Dihydrodipicolinate reductase from Paracoccaceae poses a problem of mixed chemistry. This site, built mostly of strands, sets aromatic and aliphatic side chains among arginines, aspartates and small hydroxyl-bearing residues, so an 81-residue minibinder has to cover greasy surface without stranding polar groups. All structures and outcomes here are computed, and none is measured experimentally.

Target sequence: MRLAAILTALLSGPALAERITSRDAFLSLVDQRRLTTIGVTLVVTPDGRIGGSAFGSDVRGDWTWDSGWFCRTLAWGSRSWPRNCQLVVRDGDQLRFTSDKGAGDSATLRIR

Starting binder: MSFKEYKKLIKKLNEKGENPFDDPEFYYLGLKKVAKDKNIKAEFEIEYYEKYDEKSGKMKKRFKFRVKKKGEEINYEKEIN

Each candidate is made from, and compared with, the parent sequence, meaning the best design so far.

## Candidate 1

With p.Asp22Asn/p.Leu31Tyr/p.Asn81Gly, the design ranks about level, and the parent sequence stays. Binder loop residue 22 still rests against target Ser106 and Ala107, adding a hydrogen bond to the Ser106 backbone. In helix 2, tyrosine meets target Phe55 as leucine does, while the binder's last residue remains peripheral.

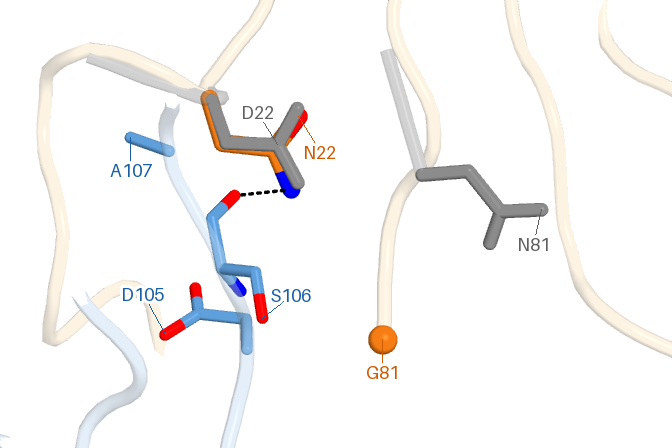
Substitutions p.Asp22Asn/p.Asn81Gly, with old side chains gray, new ones orange, and target Asp105, Ser106 and Ala107 blue. Here and below, any dashes link polar atoms that lie close in one sampled model; a bond that most other predictions lack is treated as absent in the text.

## Candidate 2

The pair p.Glu18Tyr/p.Gly30Arg ranks far lower. The binder docks differently, and its loop residue 18 trades a backbone hydrogen bond to target Arg72 for contact with Thr108. The new arginine in helix 2 only grazes the target. Added bulk at either position could be responsible.

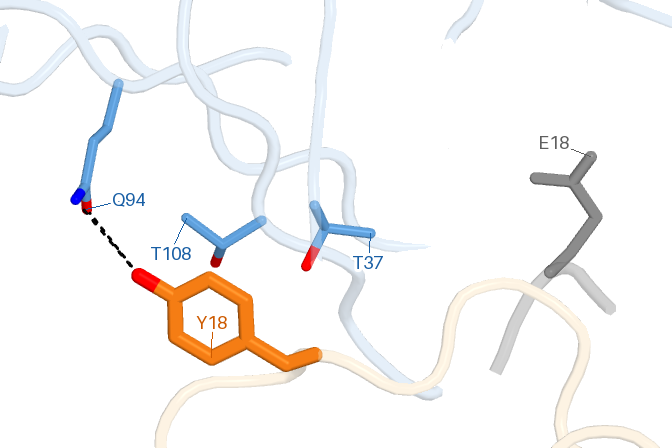
Substitution p.Glu18Tyr with target Thr37, Gln94 and Thr108, the old binder overlaid on the new pose.

## Candidate 3

Combining p.Asn19Tyr/p.Phe21Tyr/p.Leu29Glu leaves the ranking essentially unchanged and is not adopted. In a shifted pose, binder loop residue 19 loses its hydrogen bond to the target's Phe97 backbone, and binder residue 21 leaves target Val40 and Leu42 for Trp81. A salt bridge from Glu29 in helix 2 to target Arg79, with new contacts at target Thr37 and Ile38, may compensate.

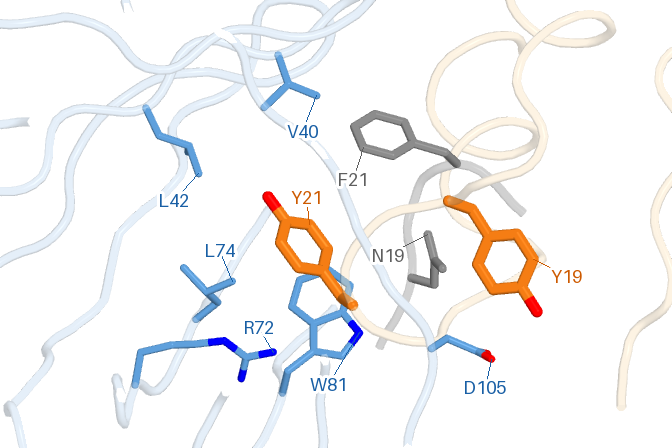
Substitutions p.Asn19Tyr/p.Phe21Tyr with target Val40, Leu42, Leu74 and Trp81, the old binder overlaid on the new pose.

## Candidate 4

Here p.Leu9Met/p.Asn19Ser underperforms in silico. Binder position 9, in helix 1, has no lasting target contact either way. Serine, shorter than asparagine, loses the hydrogen bond to the target's Phe97 backbone, and binder Glu18 approaches target Asp100 and Asp105. The lost bond and like-charge repulsion may outweigh the glutamate's new bond to the Asp105 backbone.

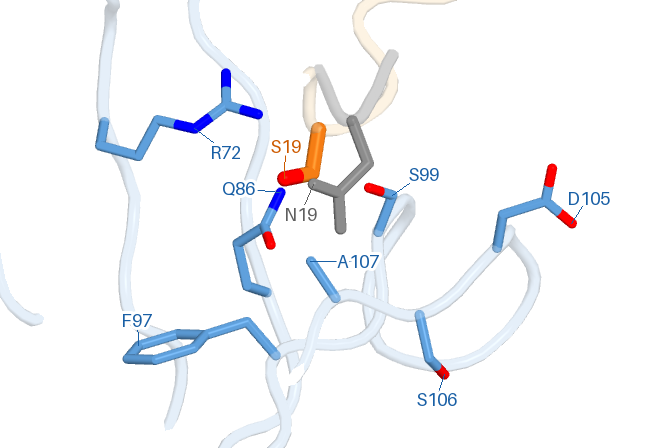
Substitution p.Asn19Ser with target Arg72, Phe97, Ser99 and Asp105.

## Candidate 5

The p.Gly17Lys/p.Lys33Ile candidate ranks higher and becomes the parent sequence. In the binder's loop, Lys17 lies against target Asp105, which glycine only brushes, plausibly a favorable charge pairing. Ile33 in helix 2 gains hydrophobic contact with target Trp76, and binder Glu18 and Asn19 add hydrogen bonds to target Asp105 and Arg72, respectively. Neither substitution can be credited alone.

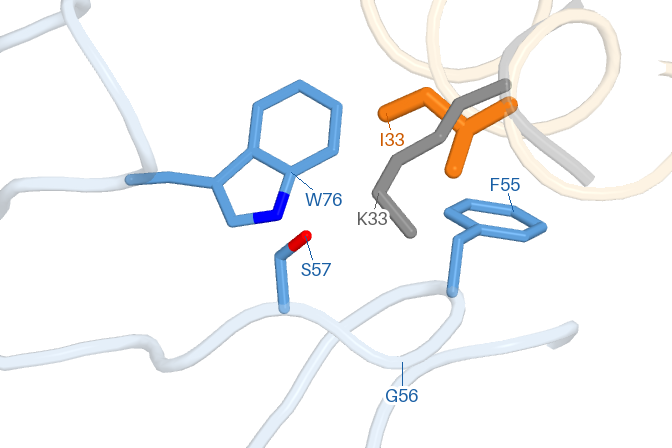
Substitution p.Lys33Ile with target Phe55, Gly56, Ser57 and Trp76.

## Candidate 6

Together, p.Glu50Leu/p.Ser56Glu/p.Ile74Val are expected to hurt. These binder positions, in strand 1, a loop and strand 3, make no persistent contact with the target before or after, so contacts do not explain the result.

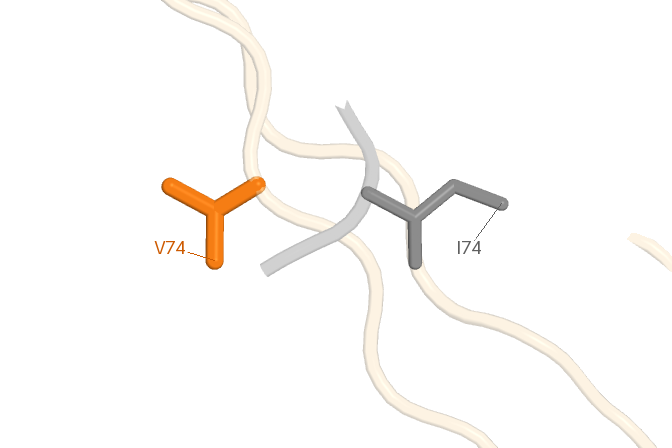
Substitution p.Ile74Val, with no target residue near enough to draw.

## Candidate 7

Introducing p.Asn19Val/p.Pro20Phe sends the ranking far lower. In the parent sequence, Asn19 hydrogen-bonds to target Arg72, Gln86 and the backbones of Phe97 and Asp105, while binder Pro20 rests on target Leu74 and Trp81. The candidate cannot be placed reliably. Valine's side chain forms no hydrogen bonds, and removing proline may loosen the loop.

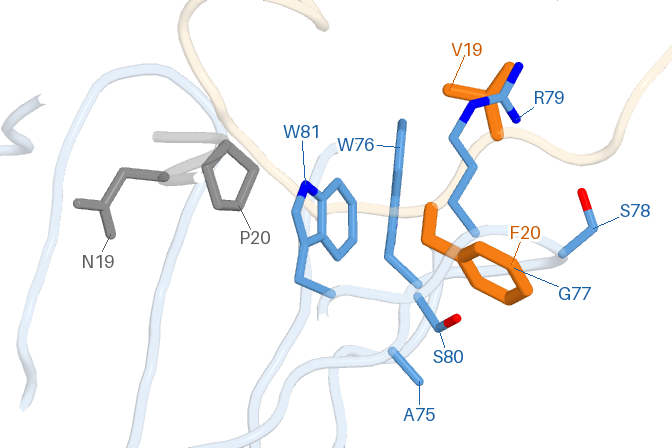
Substitutions p.Asn19Val/p.Pro20Phe laid onto the earlier pose, with target Trp76, Arg79 and Trp81.

## Candidate 8

Alone, p.Asn19Phe underperforms heavily in silico. No dependable pose emerges. A large nonpolar ring cannot reproduce asparagine's hydrogen bonds, which suggests that the parent sequence's docking relies on that polar network or lacks room for the ring.

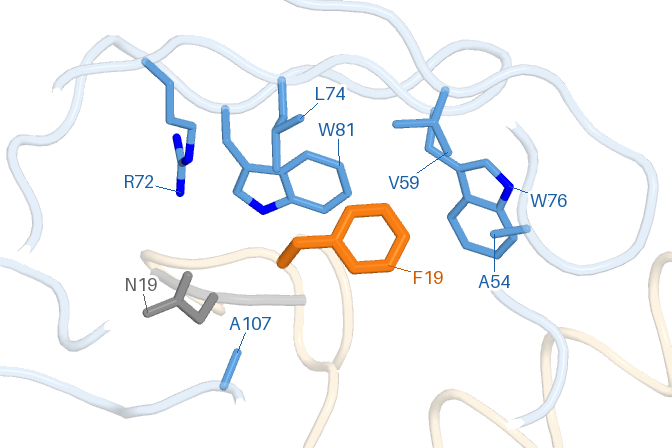
Substitution p.Asn19Phe with target Arg72, Leu74, Trp76 and Trp81.

## Candidate 9

Adding a hydroxyl through p.Phe21Tyr is expected to hurt greatly. Binder Phe21 sits among target Val40, Leu42, Leu74 and Leu109, and with tyrosine the placement becomes uncertain. Burying a hydroxyl there is probably costly. Candidate 3 tolerates it, but with other substitutions and the ring away from Val40 and Leu42.

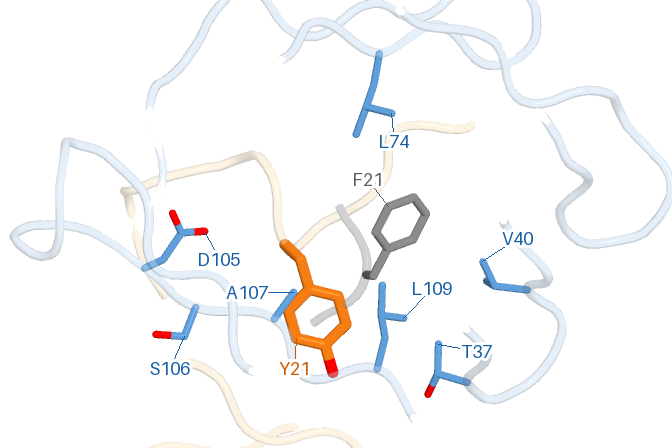
Substitution p.Phe21Tyr laid onto the earlier pose, with target Val40, Leu74 and Leu109.

## Candidate 10

With p.Asp22Leu, the binder ranks far lower. Its aspartate lies against target Ser106 and Ala107, whereas the leucine version has no trustworthy pose. Since candidate 1 accommodates asparagine, a compact polar side chain seems to suit this spot.

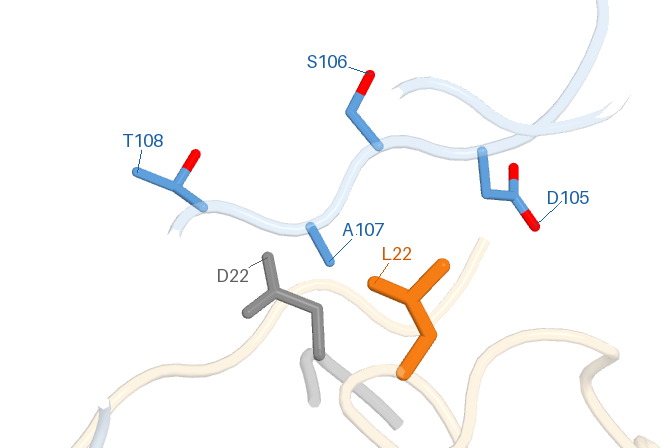
Substitution p.Asp22Leu with target Asp105 through Thr108.

## Candidate 11

In strand 3, p.Lys78Tyr underperforms by a wide margin in silico. Binder Lys78 hydrogen-bonds to target Thr37, and its replacement leaves the docking unresolved. A rigid ring may be unable to position a donor as flexible lysine does.

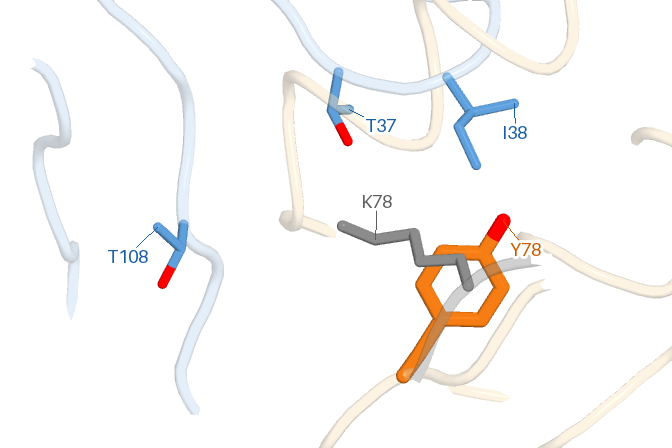
Substitution p.Lys78Tyr laid onto the earlier pose, with target Thr37, Ile38 and Thr108.

## Candidate 12

The loop pair p.Glu18Lys/p.Asp22Glu ranks much lower. In the parent sequence, Glu18 touches target Ser99 and bonds through its backbone to target Arg72 and Asp105. The candidate has no reliable placement, and either the charge reversal or the longer acid beside target Ser106 and Ala107 could be the cause.

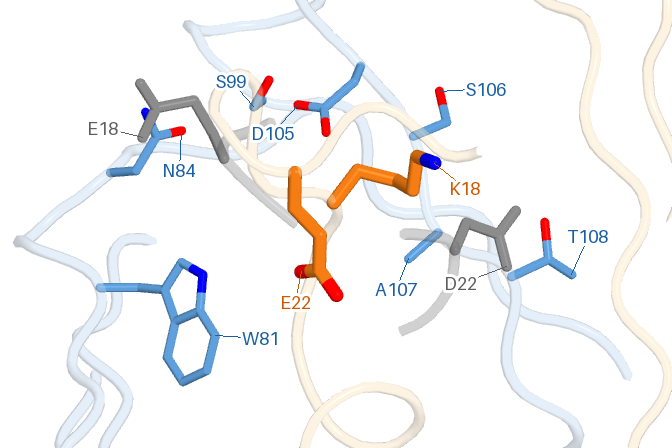
Substitutions p.Glu18Lys/p.Asp22Glu laid onto the earlier pose, with target Ser99, Asp105, Ser106 and Ala107.

## Candidate 13

The substitution p.Lys78Phe is expected to hurt severely. The hydrogen bond to target Thr37 disappears, as do those from binder Asn19 to target Arg72, Gln86 and Phe97. With both aromatic replacements faring poorly, the lysine appears to steady the wider interface in this arrangement.

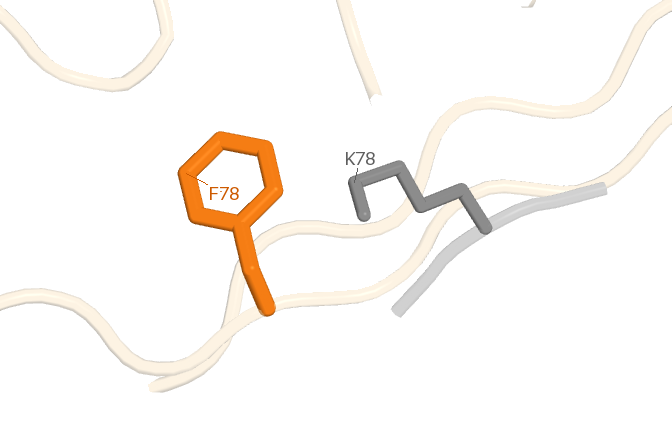
Substitution p.Lys78Phe, the old binder overlaid on the new pose, with no target residue in range.

## Candidate 14

The trio p.Asn19Ser/p.Lys38Asn/p.Ser56Glu outperforms the parent sequence in silico and replaces it. Binder residue 19 gives up its hydrogen bonds, while positions 38, in helix 2, and 56 stay off the interface. As the pose shifts, binder Lys17 leaves target Asp105, binder Leu13 and Lys16 cover target Ile38, and that Lys16 bonds to target Thr37. This new footing may explain the gain. Two of these substitutions also occur in lower-ranking candidates 4 and 6, so context seems to matter, and none is isolated.

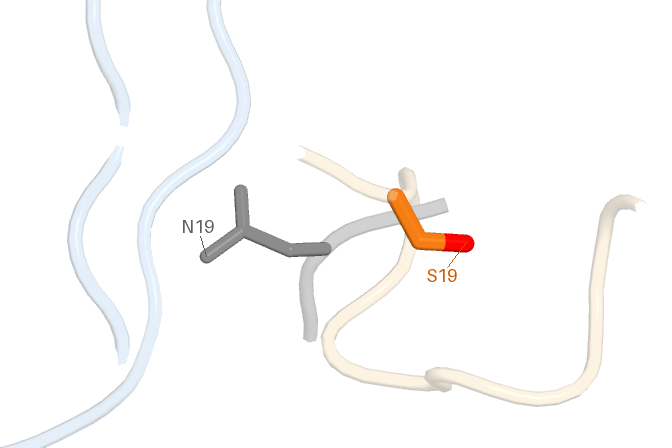
Substitution p.Asn19Ser, the old binder overlaid on the new pose, with no target residue close enough to show.

## Candidate 15

Shortening a loop side chain with p.Glu18Thr lowers the ranking. Binder Glu18 now lies along target Ser106 and Ala107 and hydrogen-bonds to both the side chain and backbone of Thr108. Threonine bonds only to the Ser106 backbone, probably for lack of reach, and binder Tyr27 loses its hold on target Ile38.

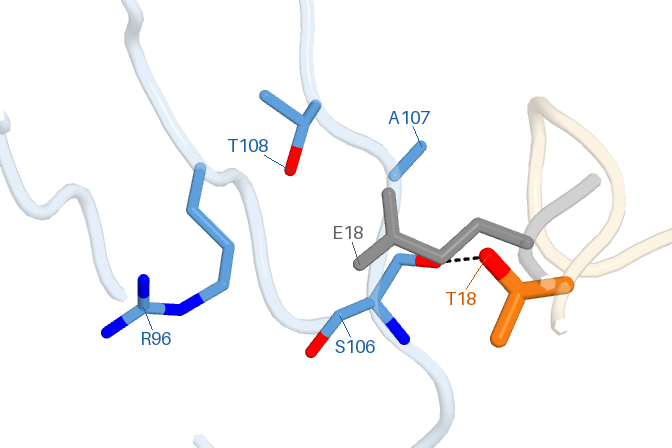
Substitution p.Glu18Thr with target Arg96, Ser106, Ala107 and Thr108.

## Candidate 16

At the same position, p.Glu18Leu underperforms sharply in silico. Its docking is uncertain. Leucine offers bulk but no side-chain partner for target Thr108, so both length and polarity appear to count here.

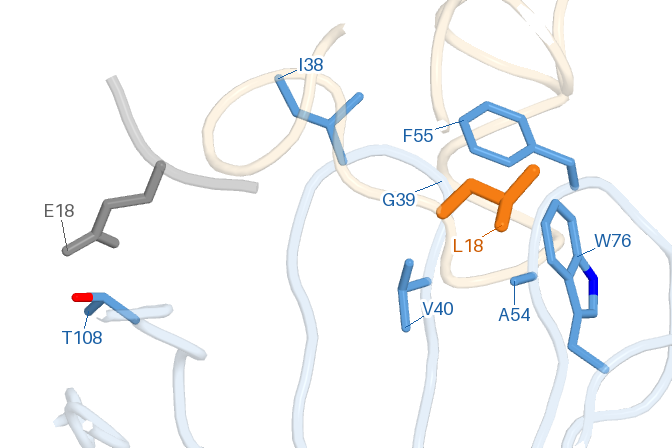
Substitution p.Glu18Leu laid onto the earlier pose, with target Ile38, Val40, Phe55 and Thr108.

## Candidate 17

The reversion p.Ile33Lys is expected to help and is kept. This helix 2 residue leaves target Trp76 to lie against Phe55 and hydrogen-bond to its backbone, a job suited to lysine's aliphatic stem and amino tip. Binder Phe21 gains contact with target Val40, although binder Glu25 loses its salt bridge to target Arg79. Lysine only skims the target in the starting design, so its value probably depends on the shifted pose.

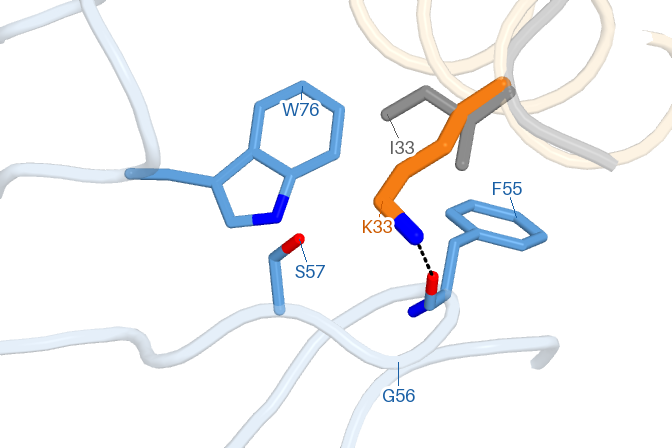
Substitution p.Ile33Lys with target Phe55, Gly56, Ser57 and Trp76.

## The design and its site

Candidate 17 is the best overall, ranking far above the start with a confidently predicted interface. It carries p.Gly17Lys/p.Asn19Ser/p.Lys38Asn/p.Ser56Glu.

Final binder: MSFKEYKKLIKKLNEKKESPFDDPEFYYLGLKKVAKDNNIKAEFEIEYYEKYDEKEGKMKKRFKFRVKKKGEEINYEKEIN

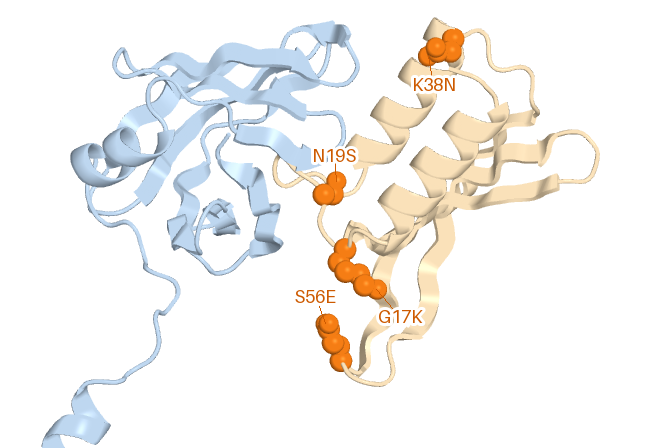
The final complex, with the target pale blue, the binder pale orange, and side chains differing from the start as orange spheres.

The predictions favor an aromatic center, with binder Phe21 against target Val40, Leu42, Val59, Leu74 and Trp81, and binder Phe26 reaching target Phe55, Trp76 and Trp81. Around it, binder Lys12, Leu13, Lys16 and Tyr27 cover target Ile38, while binder Leu29 and Val34 meet target Trp76 and Phe55, respectively. Of these, only Phe21 is tested alone.

At the rim, they favor polar side chains with sufficient reach: binder Glu18 for target Thr108 and binder Lys33 for the target's Phe55 backbone. Modelled contacts also pair binder Lys16 with target Thr37, and binder Asp23 with target Arg79 and Trp81. Binder position 22 is best kept compact and polar, as is position 19, where the choice of asparagine or serine appears to depend on the pose. Unless other changes reseat the binder, the predictions argue against nonpolar side chains at its positions 18, 19 and 22, a hydroxyl on Phe21, and an aromatic ring in place of Lys78.